# Mutating an Antibody Fv Against the Plasmid Stabilization Protein

The target is the plasmid stabilization protein from the Parcubacteria group.

Target sequence: MNVQYREKALAQLLKLSLTERKRILDKIDFFAEQEQPLDFAKRLTGHESYRFRIGNYRAIFDIEEGEIVVLLVVKREGAYRNL

Starting antibody, heavy and light variable domains: VH: QVQLVQSGAEVKKPGSSVKVSCKASGYTVSKYGLHWVRQAPGQGLEWIGYIYQRYGITEYNQKFKDKATITADESTNTAYMELSSLRSEDTAVYYCARAKKNLAYWGQGTLVTVSS VL: DIQMTQSPSTLSASVGDRVTITCSASSSVYNVHWYQQKPGKAPKLLIYTTSNLQSGVPARFSGSGSGTEFTLTISSLQPDDFATYYCHQLSWTKTTFGQGTKVEVK

Modelled complex:
């Protein structure tokens, strides 16, 4: 499954250390390449969006036209404040 | 139509530097990973590093970290690799290649010959 | 870092032979890509994401594997297939080529 990053998610990635940024990108690519990518995701309560868990980070995403569209990349504690 | 066109062959003396260019057409150079790979005569492919400006990443093989400098200029849609302190062992063909998840598009290669 | 080891390093074969090249990773990788290279030419992508045939590549080429073990298979070797083959692991954190497998005329 292809992965896209919205500008806000990209801006959040760019604020991370290089090591954290690369790790998050690798993990999202791993999930996207699985036969059933949503097996690694949870649906957000009260929303149509999903999340991947990546250590202390969450990647919030939608499915659009068969693609994973990452909306946010935030720390665990802040993930729900931006919804 | 995606193409990568590299600068011409170079002959250099030991201790000098060289800057190889890779001009992209058919896409914006900052939006994909661009890799540099070398091949010494009769040898295999050796990864040097990559640049991916959209994600703010430039990464090097540890072997080349003090040898190579990879940059890109979106205004000219061109990537560069500079090699410093050239030695005879640096004689090789140097390739640029565009990545998404694989290296589907390659430049034609640039022969760099280092001899006295 | 990940080491990618191809086996064999050199393979002598005849037209029509079934050829199998293996790529072993020092730790698990998600996928590998396979490239063909002929003398004086840039490498050419054959197989991407372990098993997907690149456009314009003959159907006699196939790839498989997972974890640390991956294979490239040529079901019936043709004259155009004498070349060197590389496996490649590509990720944001780790990028490595195998040392290559030369397939030459028996």
């Amino acid at each position: 499954m292809n992965v896209q990053y919205r500008e806000k998610a990209l801006a959040q990635l760019l604020k991370l250390s290089l090591t954290e940024r690369k790790r998050i990108l690798d993990k999202i690519d791993f999930f996207a390449e699985q036969e059933q990518p949503l097996d690694f995701a949870k649906r957000l309560t009260g929303h149509e969006s999903y999340r991947f868990r990546i250590g202390n980070y969450r990647a919030i995403f939608d499915i659009e036209e068969g693609e994973i569209v990452v909306l946010l990349v935030v720390k665990r504690e802040g993930a729900y404040r931006n919804l | 139509q995606v193409q990568l066109v590299q600068s011409g062959a170079e002959v250099k003396k030991p201790g000098s530097s060289v800057k190889v260019s890779c001009k992209a057409s058919g896409y914006t150079v900052s939006k994909y990973g661009l890799h540099w790979v070398r091949q010494a005569p009769g040898q295999g492919l050796e990864w040097i590093g990559y640049i991916y400006q959209r994600y703010g990443i430039t990464e090097y093989n540890q072997k080349f970290k003090d040898k190579a400098t990879i940059t890109a200029d979106e205004s000219t849609n061109t990537a560069y690799m500079e090699l410093s302190s050239l030695r005879s062992e640096d004689t090789a063909v140097y390739y640029c290649a565009r990545a998404k998840k694989n290296l589907a598009y390659w430049g034609q290669g640039t022969l760099v010959t280092v001899s006295s | 870092d990940i080491q990618m080891t191809q086996s064999p390093s050199t393979l002598s074969a005849s037209v029509g032979d079934r050829v199998t090249i293996t790529c072993s990773a020092s730790s698990s990788v998600y996928n590998v890509h396979w490239y063909q290279q002929k003398p004086g030419k840039a490498p050419k992508l054959l197989i991407y994401t372990t098993s997907n045939l690149q456009s314009g590549v003959p159907a006699r080429f196939s790839g498989s594997g997972s974890g640390t073990e991956f294979t490239l298979t040529i079901s019936s070797l043709q004259p155009d297939d004498f070349a060197t083959y590389y496996c490649h692991q590509l990720s944001w954190t780790k990028t490595t080529f195998g040392q290559g497998t030369k397939v030459e005329v028996k």

Every structure and every binding outcome described here was computed; none was measured.

## Trial 1: heavy G33K and light T93E

The starting design was the first parent. Residues are numbered sequentially along each chain. Heavy G33, in CDR-H1, made no lasting contact with the target. Light T93, in CDR-L3, packed against target K22 and D26 and hydrogen-bonded to D26 through both its side chain and its backbone.

With heavy G33K and light T93E, the predicted affinity of the binder for the target fell, and the parent was kept. The model gave no reliable placement for the variant, so its contacts cannot explain the result. On charge alone, E93 could be drawn to K22 but repelled by D26.

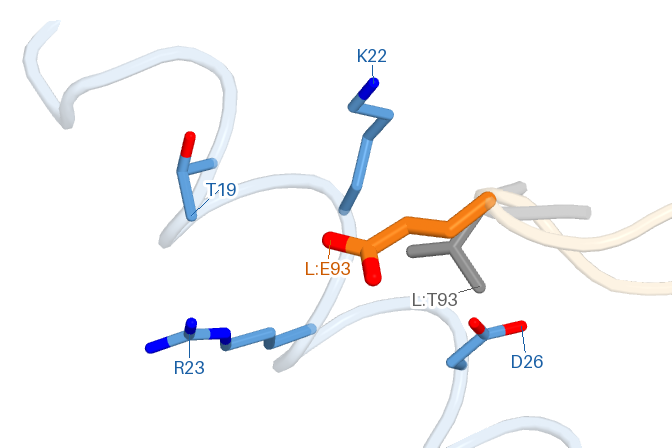
Light T93E, with the old side chain in gray, the new one in orange and target residues T19, K22, R23 and D26 in blue. Each close-up shows one of several predicted models, with close polar atoms joined by dashes; only those that persist from model to model count as bonds in the text.

## Trial 2: heavy G33K, Y55F and K101R with light T93E

The same two mutations were tried again, joined by two more in the heavy chain. Y55, in CDR-H2, packed on target Y5, L10 and L25, and its backbone hydrogen-bonded to R21. K101, in CDR-H3, packed on target E33 and formed a salt bridge with it.

When the four mutations were modeled together, the complex with the target was predicted to be stabilized, and this variant became the parent. F55 kept all of Y55's contacts. R101 still packed on E33 and gained a hydrogen bond to the backbone of M1, while E93 only grazed K22. Since G33K and T93E had fared worse without them, Y55F, K101R or both probably mattered. Losing a polar hydroxyl among greasy side chains may have helped.

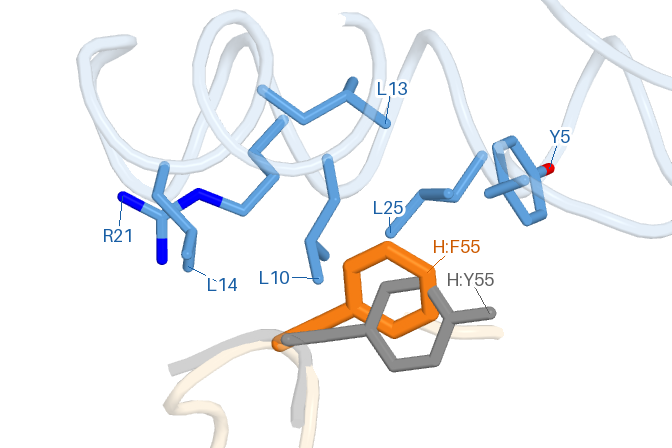
Heavy Y55F, shown with target residues Y5, L10, L13, L14, R21 and L25.

## Trial 3: heavy Y52L and light N31H

Heavy Y52, in CDR-H2, had no lasting contact in this parent. Light N31, in CDR-L1, hydrogen-bonded to target E33.

The Y52L and N31H variant should bind the target far less tightly than the parent, according to the prediction, so it was dropped. No dependable pose emerged. The hydrogen bond to E33 may have been lost, but the model cannot confirm it, and the two mutations were not separated.

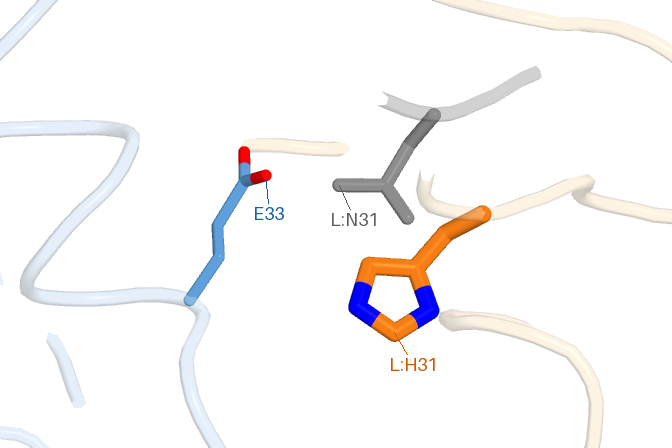
Light N31H, shown with target residue E33.

## Trial 4: heavy Q53L and K100L with light K94P

Heavy Q53 (CDR-H2) and light K94 (CDR-L3) made no lasting contact. Heavy K100, in CDR-H3, just reached target N2.

The triple variant was scored, and the predicted verdict was beneficial; it became the parent. L100 now packed on N2, while L53 and P94 still touched nothing steadily. The binder also shifted on the target. Heavy K33, carried from trial 2, gained salt bridges with D26 and D29, and heavy F55 added packing on R21. In exchange, heavy R54 lost its hydrogen bond to the backbone of Y5, heavy E59 its salt bridge with K22, and heavy R101 its hydrogen bond to M1. The new charge pairs may account for some of the gain, but no single mutation can be credited.

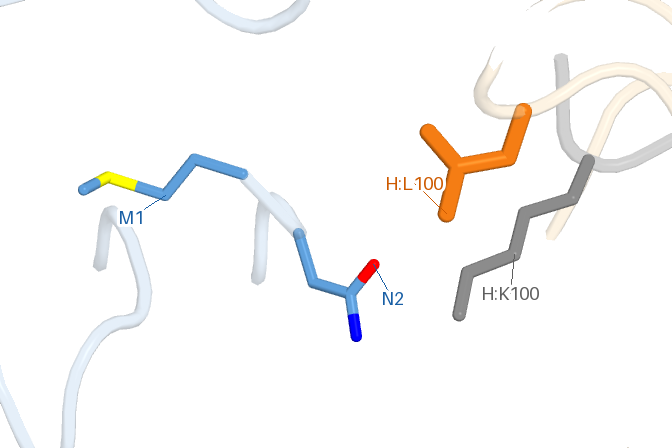
Heavy K100L, shown with target residues M1 and N2.

## Trial 5: heavy Y50V, Y52D and G56F with light N52S

In the new parent, heavy Y52 packed on target L25. The other three residues made only marginal contacts: heavy Y50 with K22 and D26, heavy G56 with L18, and light N52 (CDR-L2) with E35.

For binding to the target, this combination was predicted to be very harmful, and the parent stood. The variant had no trustworthy pose. One plausible cause is Y52D, which trades an aromatic ring beside a leucine for a negative charge.

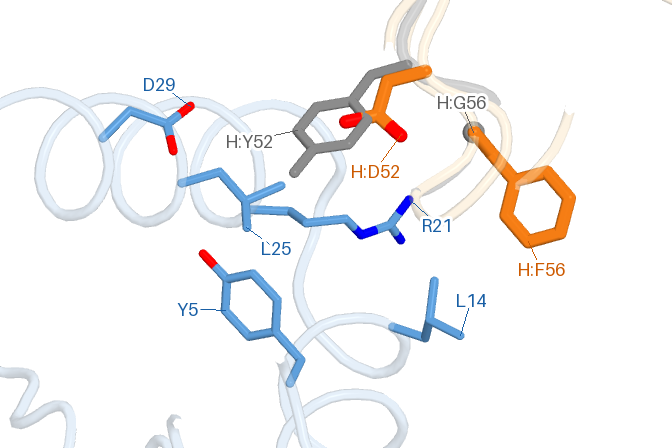
Heavy G56F and Y52D, shown with target residues Y5, L14, R21, L25 and D29.

## Trial 6: heavy F55R with light Y30R and N52H

Heavy F55 packed on target Y5, L10, L13, R21 and L25, and its backbone hydrogen-bonded to R21. Light Y30, in CDR-L1, packed on F30. Light N52 grazed E35.

With these three mutations, the predicted affinity of the binder for the target fell sharply, and the parent was retained. The new contacts could not be resolved. F55R would place a positive charge among leucines and close to R21, a likely but unisolated source of harm.

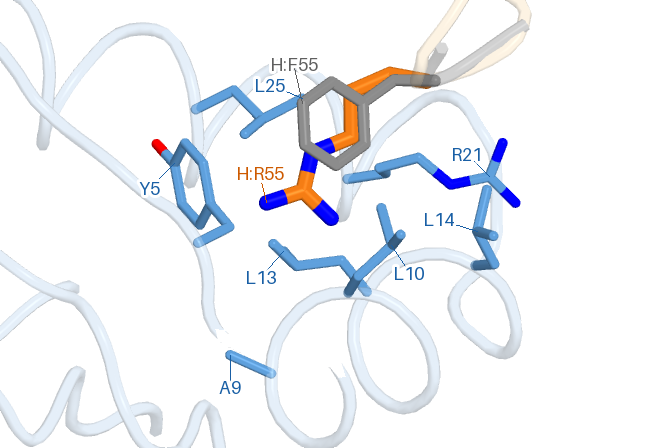
Heavy F55R, laid onto the earlier design's pose, with target residues Y5, A9, L10, L13, L14, R21 and L25.

## Trial 7: heavy K33R, Y52L, F55Y and L100K

Heavy K33 held salt bridges with target D26 and D29, Y52 packed on L25, F55 filled the greasy patch described in trial 6, and L100 packed on N2.

When the four mutations were modeled, the complex with the target was predicted to be strongly destabilized; the parent remained. R33 preserved both salt bridges, and K100 added a hydrogen bond to N2 while still packing on it. L52, however, scarcely met L25, and Y55 no longer packed on R21. The weaker packing may have outweighed the added polar contact.

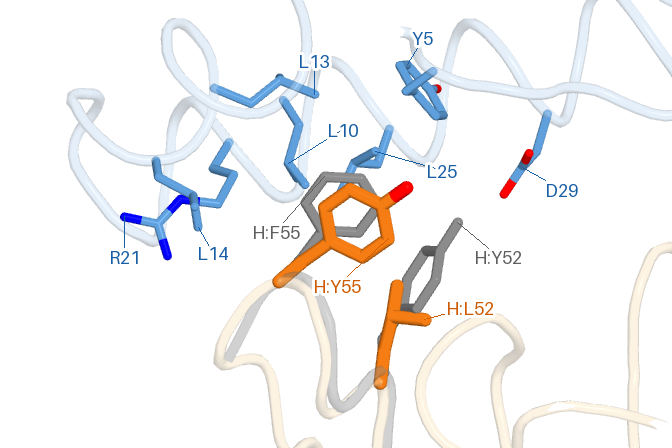
Heavy F55Y and Y52L, shown with target residues Y5, L10, L13, L14, R21, L25 and D29.

## Trial 8: heavy K31R and L100R

Heavy K31, in CDR-H1, lightly brushed target Q4. Heavy L100 packed on N2.

The K31R and L100R variant should bind the target less tightly than the parent, by prediction, and was not adopted. Yet R31 gained a hydrogen bond to Q4, and R100 gained one to N2 while still packing there. The contacts therefore do not explain the loss.

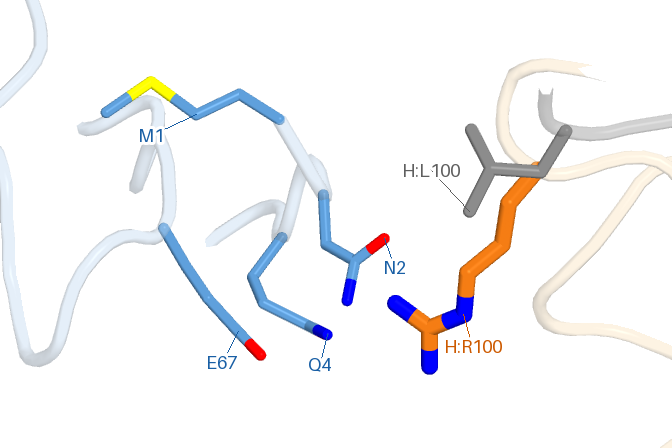
Heavy L100R, shown with target residues M1, N2, Q4 and E67.

## Trial 9: heavy K31H and F55Y

K31 again had its light touch on target Q4, and F55 its packing on Y5, L10, L13, R21 and L25.

The double variant was scored, and the predicted verdict was detrimental; the parent was unchanged. H31 had no lasting contact. Y55 kept Y5, L10, L25 and the backbone hydrogen bond to R21, but lost its packing on L13 and R21. Elsewhere, heavy K33 lost its salt bridge with D29, and heavy L100 came away from N2. A polar hydroxyl may suit this greasy patch poorly, though K31H could also have contributed.

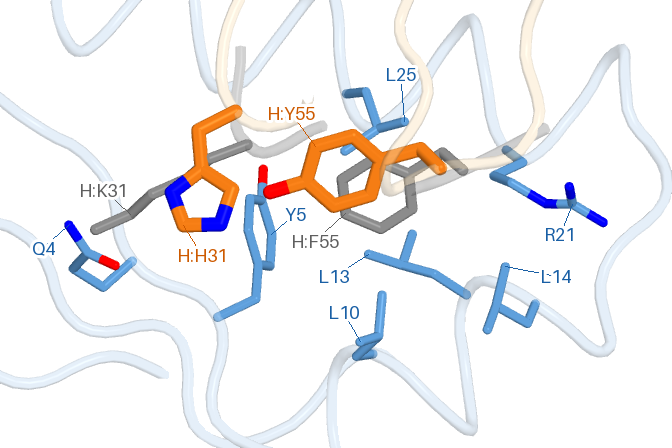
Heavy F55Y and K31H, shown with target residues Q4, Y5, L10, L13, L14, R21 and L25.

## Trial 10: heavy K33E, F55Y and T58L

K33 bridged target D26 and D29, and F55 occupied its usual patch. T58, in CDR-H2, touched nothing steadily.

For binding to the target, the set was predicted to be very harmful, and the parent stayed in place. The model could not position the variant with confidence. K33E probably hurt, since it would set a negative charge against two others.

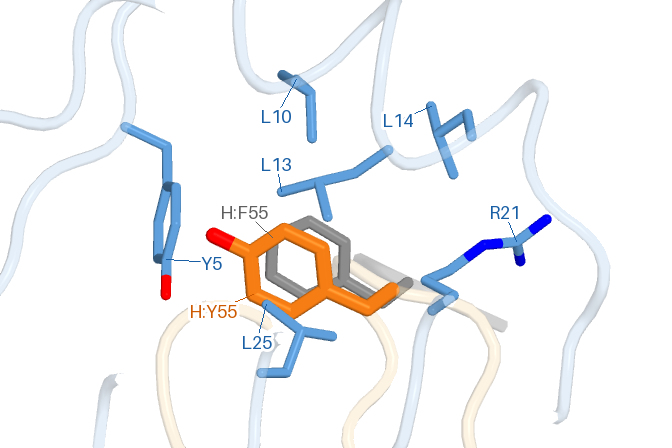
Heavy F55Y, laid onto the earlier design's pose, with target residues Y5, L10, L13, L14, R21 and L25.

## Trial 11: heavy Y52D, R54L and G56A with light N31Y

Heavy Y52 packed on target L25. The other contacts were faint: heavy R54 with Y5, L10 and L14, heavy G56 with L18, and light N31 with Q34.

With these four mutations, the predicted affinity of the binder for the target dropped steeply, so the parent was kept. There were local gains: L54 packed on L10, and Y31 packed on F30 and hydrogen-bonded to E33. A56 made only light contact with L18 and R21. D52 held nothing, and losing the ring on L25 may have cost more than the gains returned.

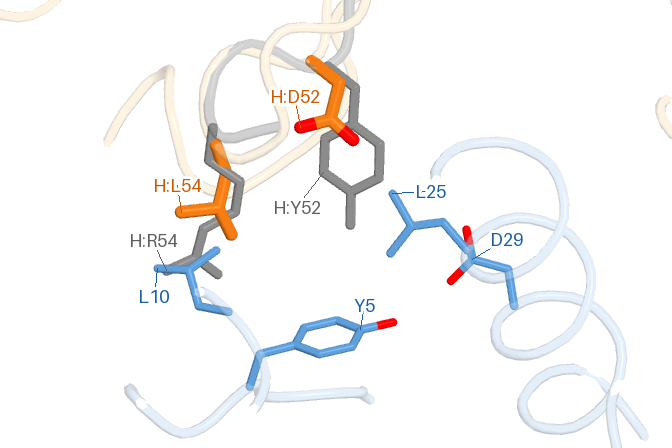
Heavy R54L and Y52D, shown with target residues Y5, L10, L25 and D29.

## Trial 12: heavy F55S with light N31D and T49Y

Heavy F55 packed in its greasy patch, light N31 grazed target Q34, and light T49, in CDR-L2, hydrogen-bonded to the backbone of E33.

When the three mutations were modeled, the complex with the target was predicted to be greatly destabilized, and the parent held. No reliable contacts could be read. Serine is small and polar, so it could not replace phenylalanine's packing, although the light-chain changes may also have done damage.

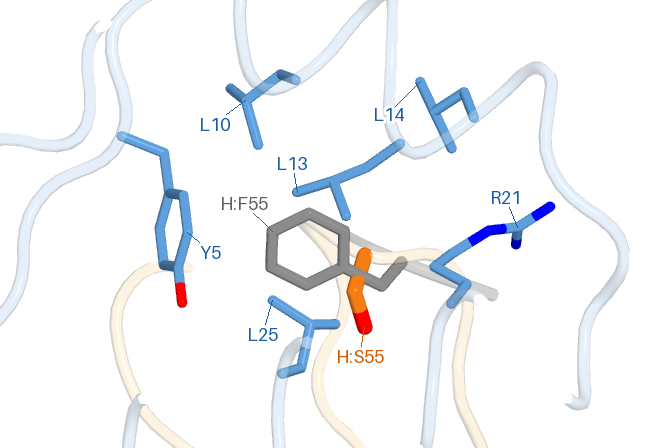
Heavy F55S, shown with target residues Y5, L10, L13, L14, R21 and L25.

## Trial 13: heavy K31S and F55Y

K31 lightly touched target Q4, and F55 packed as before.

The K31S and F55Y variant should bind the target less tightly than the parent, the prediction said, and it was set aside. S31 lost the touch on Q4. Y55 lost only its packing on R21, keeping Y5, L10, L13, L25 and the backbone hydrogen bond. As in trial 9, the added hydroxyl is a possible cause, not an isolated one.

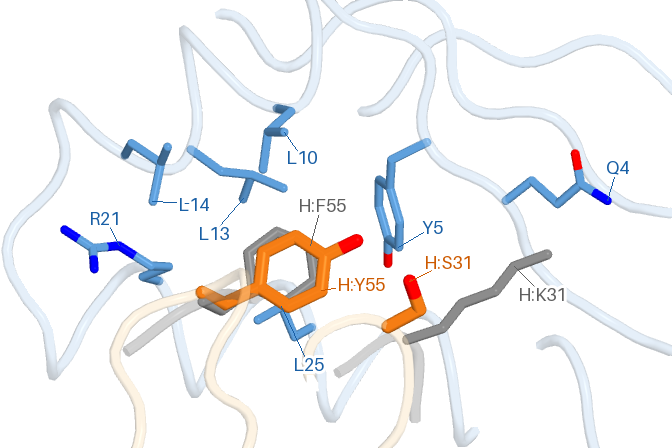
Heavy F55Y and K31S, shown with target residues Q4, Y5, L10, L13, L14, R21 and L25.

## Trial 14: heavy R54Y and F55Y

R54 had faint contacts with target Y5, L10 and L14; its neighbor F55 carried the main packing.

The pair was scored, and the predicted verdict was strongly detrimental, leaving the parent as it was. The pose was too uncertain to interpret. Because F55Y had accompanied smaller predicted losses in trials 9 and 13, R54Y may have added to the harm.

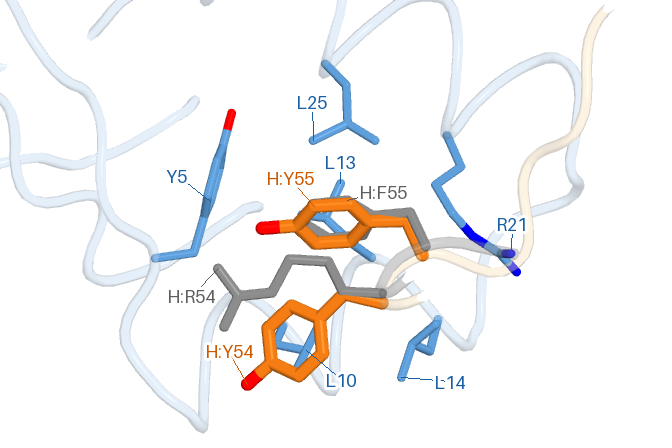
Heavy F55Y and R54Y, shown with target residues Y5, L10, L13, L14, R21 and L25.

## Trial 15: heavy Y52G and N102T

Y52 packed on target L25, and N102, in CDR-H3, skimmed E33.

For binding to the target, the pair was predicted to be very harmful, and the parent was retained. Neither G52 nor T102 kept a lasting contact. R54 gained a salt bridge with E7, and the backbone of G56 a hydrogen bond to R21, but F55 lost its packing on L13 and R21. Glycine has no side chain to cover L25, which probably weakened the greasy center.

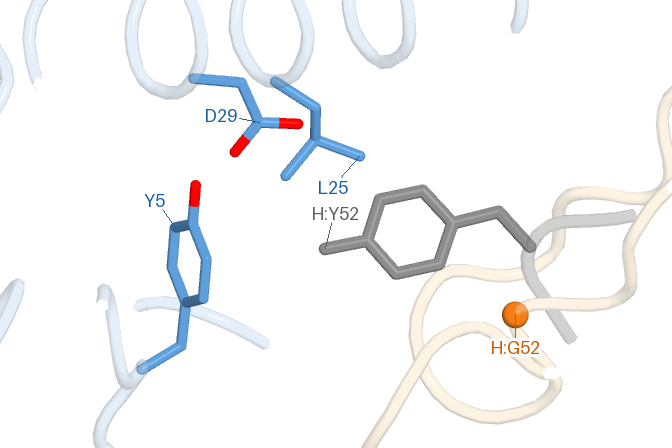
Heavy Y52G, shown with target residues Y5, L25 and D29.

## Trial 16: heavy F55W and R101L

F55 packed on target Y5, L10, L13, R21 and L25, while R101 only grazed E33.

With F55W and R101L, the predicted affinity of the binder for the target fell heavily, and the parent stood. W55 kept every contact of F55 and added L14, and L101 packed on E33. But the binder shifted, K33 lost its salt bridge with D29, and L100 left N2. Tryptophan's bulk may have forced the shift.

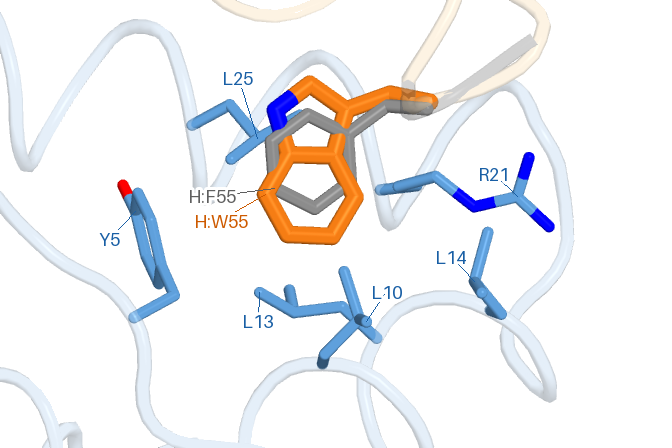
Heavy F55W, shown with target residues Y5, L10, L13, L14, R21 and L25.

## Trial 17: heavy Y52F and F55L

Y52 packed on target L25, and F55 on Y5, L10, L13, R21 and L25.

When Y52F and F55L were modeled, the complex with the target was predicted to be stabilized, and the variant became the parent. F52 packed on both Y5 and L25. L55 packed on L10, L13 and L25 and kept its backbone hydrogen bond to R21. Around them, K31 and R54 each gained a salt bridge with E7, and K33 packed on L25 but gave up its bridge with D26. Two wholly nonpolar side chains may suit this patch well, though their effects were not separated.

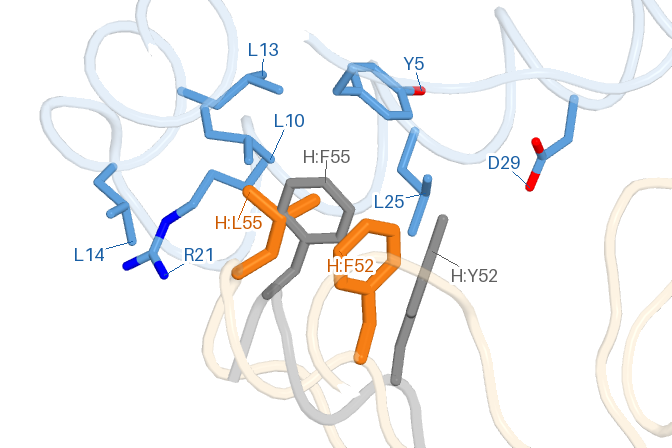
Heavy F55L and Y52F, shown with target residues Y5, L10, L13, L14, R21, L25 and D29.

## Trial 18: heavy Y50I and G56S with light S51M and E93P

Heavy Y50 had marginal contact with target K22, L25 and D26, and heavy G56 with L18 and R21. Light S51, in CDR-L2, touched nothing steadily. Light E93 formed a salt bridge with K22, despite lying near the like charge of D26.

The four-mutation variant should bind the target far less tightly than the parent, by prediction, and was rejected. Its pose was unreliable. Proline cannot form E93's salt bridge with K22, which may be part of the loss.

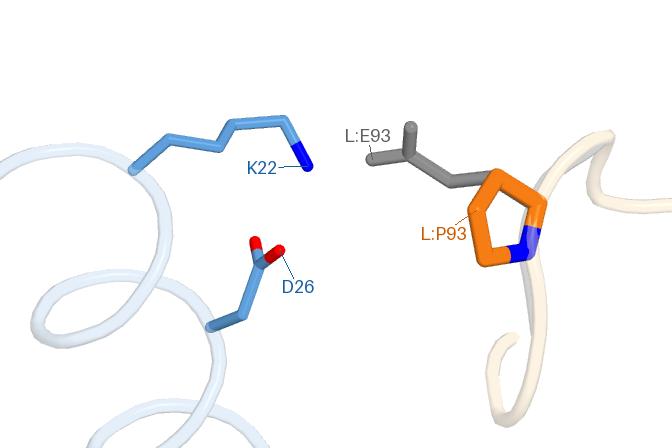
Light E93P, laid onto the earlier design's pose, with target residues K22 and D26.

## The final design

The overall best was the variant from trial 17, predicted to bind far more tightly than the starting design.

Final sequence: VH: QVQLVQSGAEVKKPGSSVKVSCKASGYTVSKYKLHWVRQAPGQGLEWIGYIFLRLGITEYNQKFKDKATITADESTNTAYMELSSLRSEDTAVYYCARALRNLAYWGQGTLVTVSS VL: DIQMTQSPSTLSASVGDRVTITCSASSSVYNVHWYQQKPGKAPKLLIYTTSNLQSGVPARFSGSGSGTEFTLTISSLQPDDFATYYCHQLSWEPTTFGQGTKVEVK

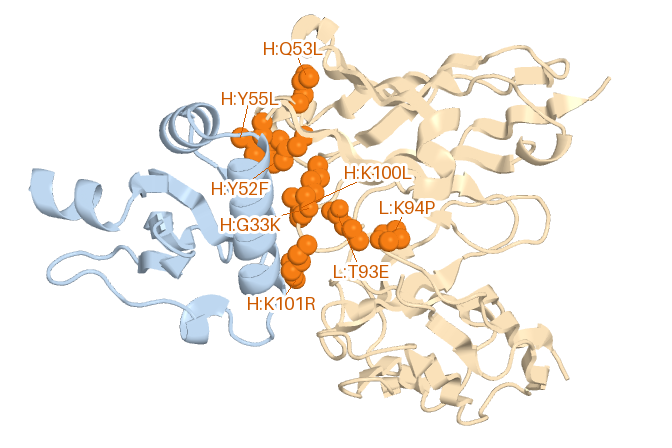
The whole final complex, with the target in pale blue, the binder in pale orange and the side chains that differ from the start as orange spheres.

## What this target wants from a binder

The predictions favor a greasy center ringed by matched charges. Heavy 55 and 52 form that center, against target Y5, L10, L13 and L25. At 55, phenylalanine and then leucine appeared in improved designs, while tyrosine, tryptophan, serine and arginine appeared only in losing sets once phenylalanine was in place. At 52, an aromatic ring is favored, with phenylalanine in the best design; leucine, aspartate and glycine all came with large predicted losses.

Around the center, the target's acids call for positive side chains: lysine at heavy 33 for D29, and lysine at 31 and arginine at 54 for E7. Avoid a negative charge at 33. At the edge, heavy L100 packs on N2, and lysine or arginine there accompanied losses despite extra hydrogen bonds. Heavy R101 meets M1 and N2.

On the light chain, Y30 packs on F30, N31 contacts E33, and E93 pairs with K22. Every replacement tried for Y30 or N31 belonged to a losing set. E93 itself appeared in both a losing and a winning set, so its value seems to depend on its surroundings.

Most mutations were tried in groups, so these preferences are strongest where several trials agree, as at heavy 52 and 55, and more tentative elsewhere.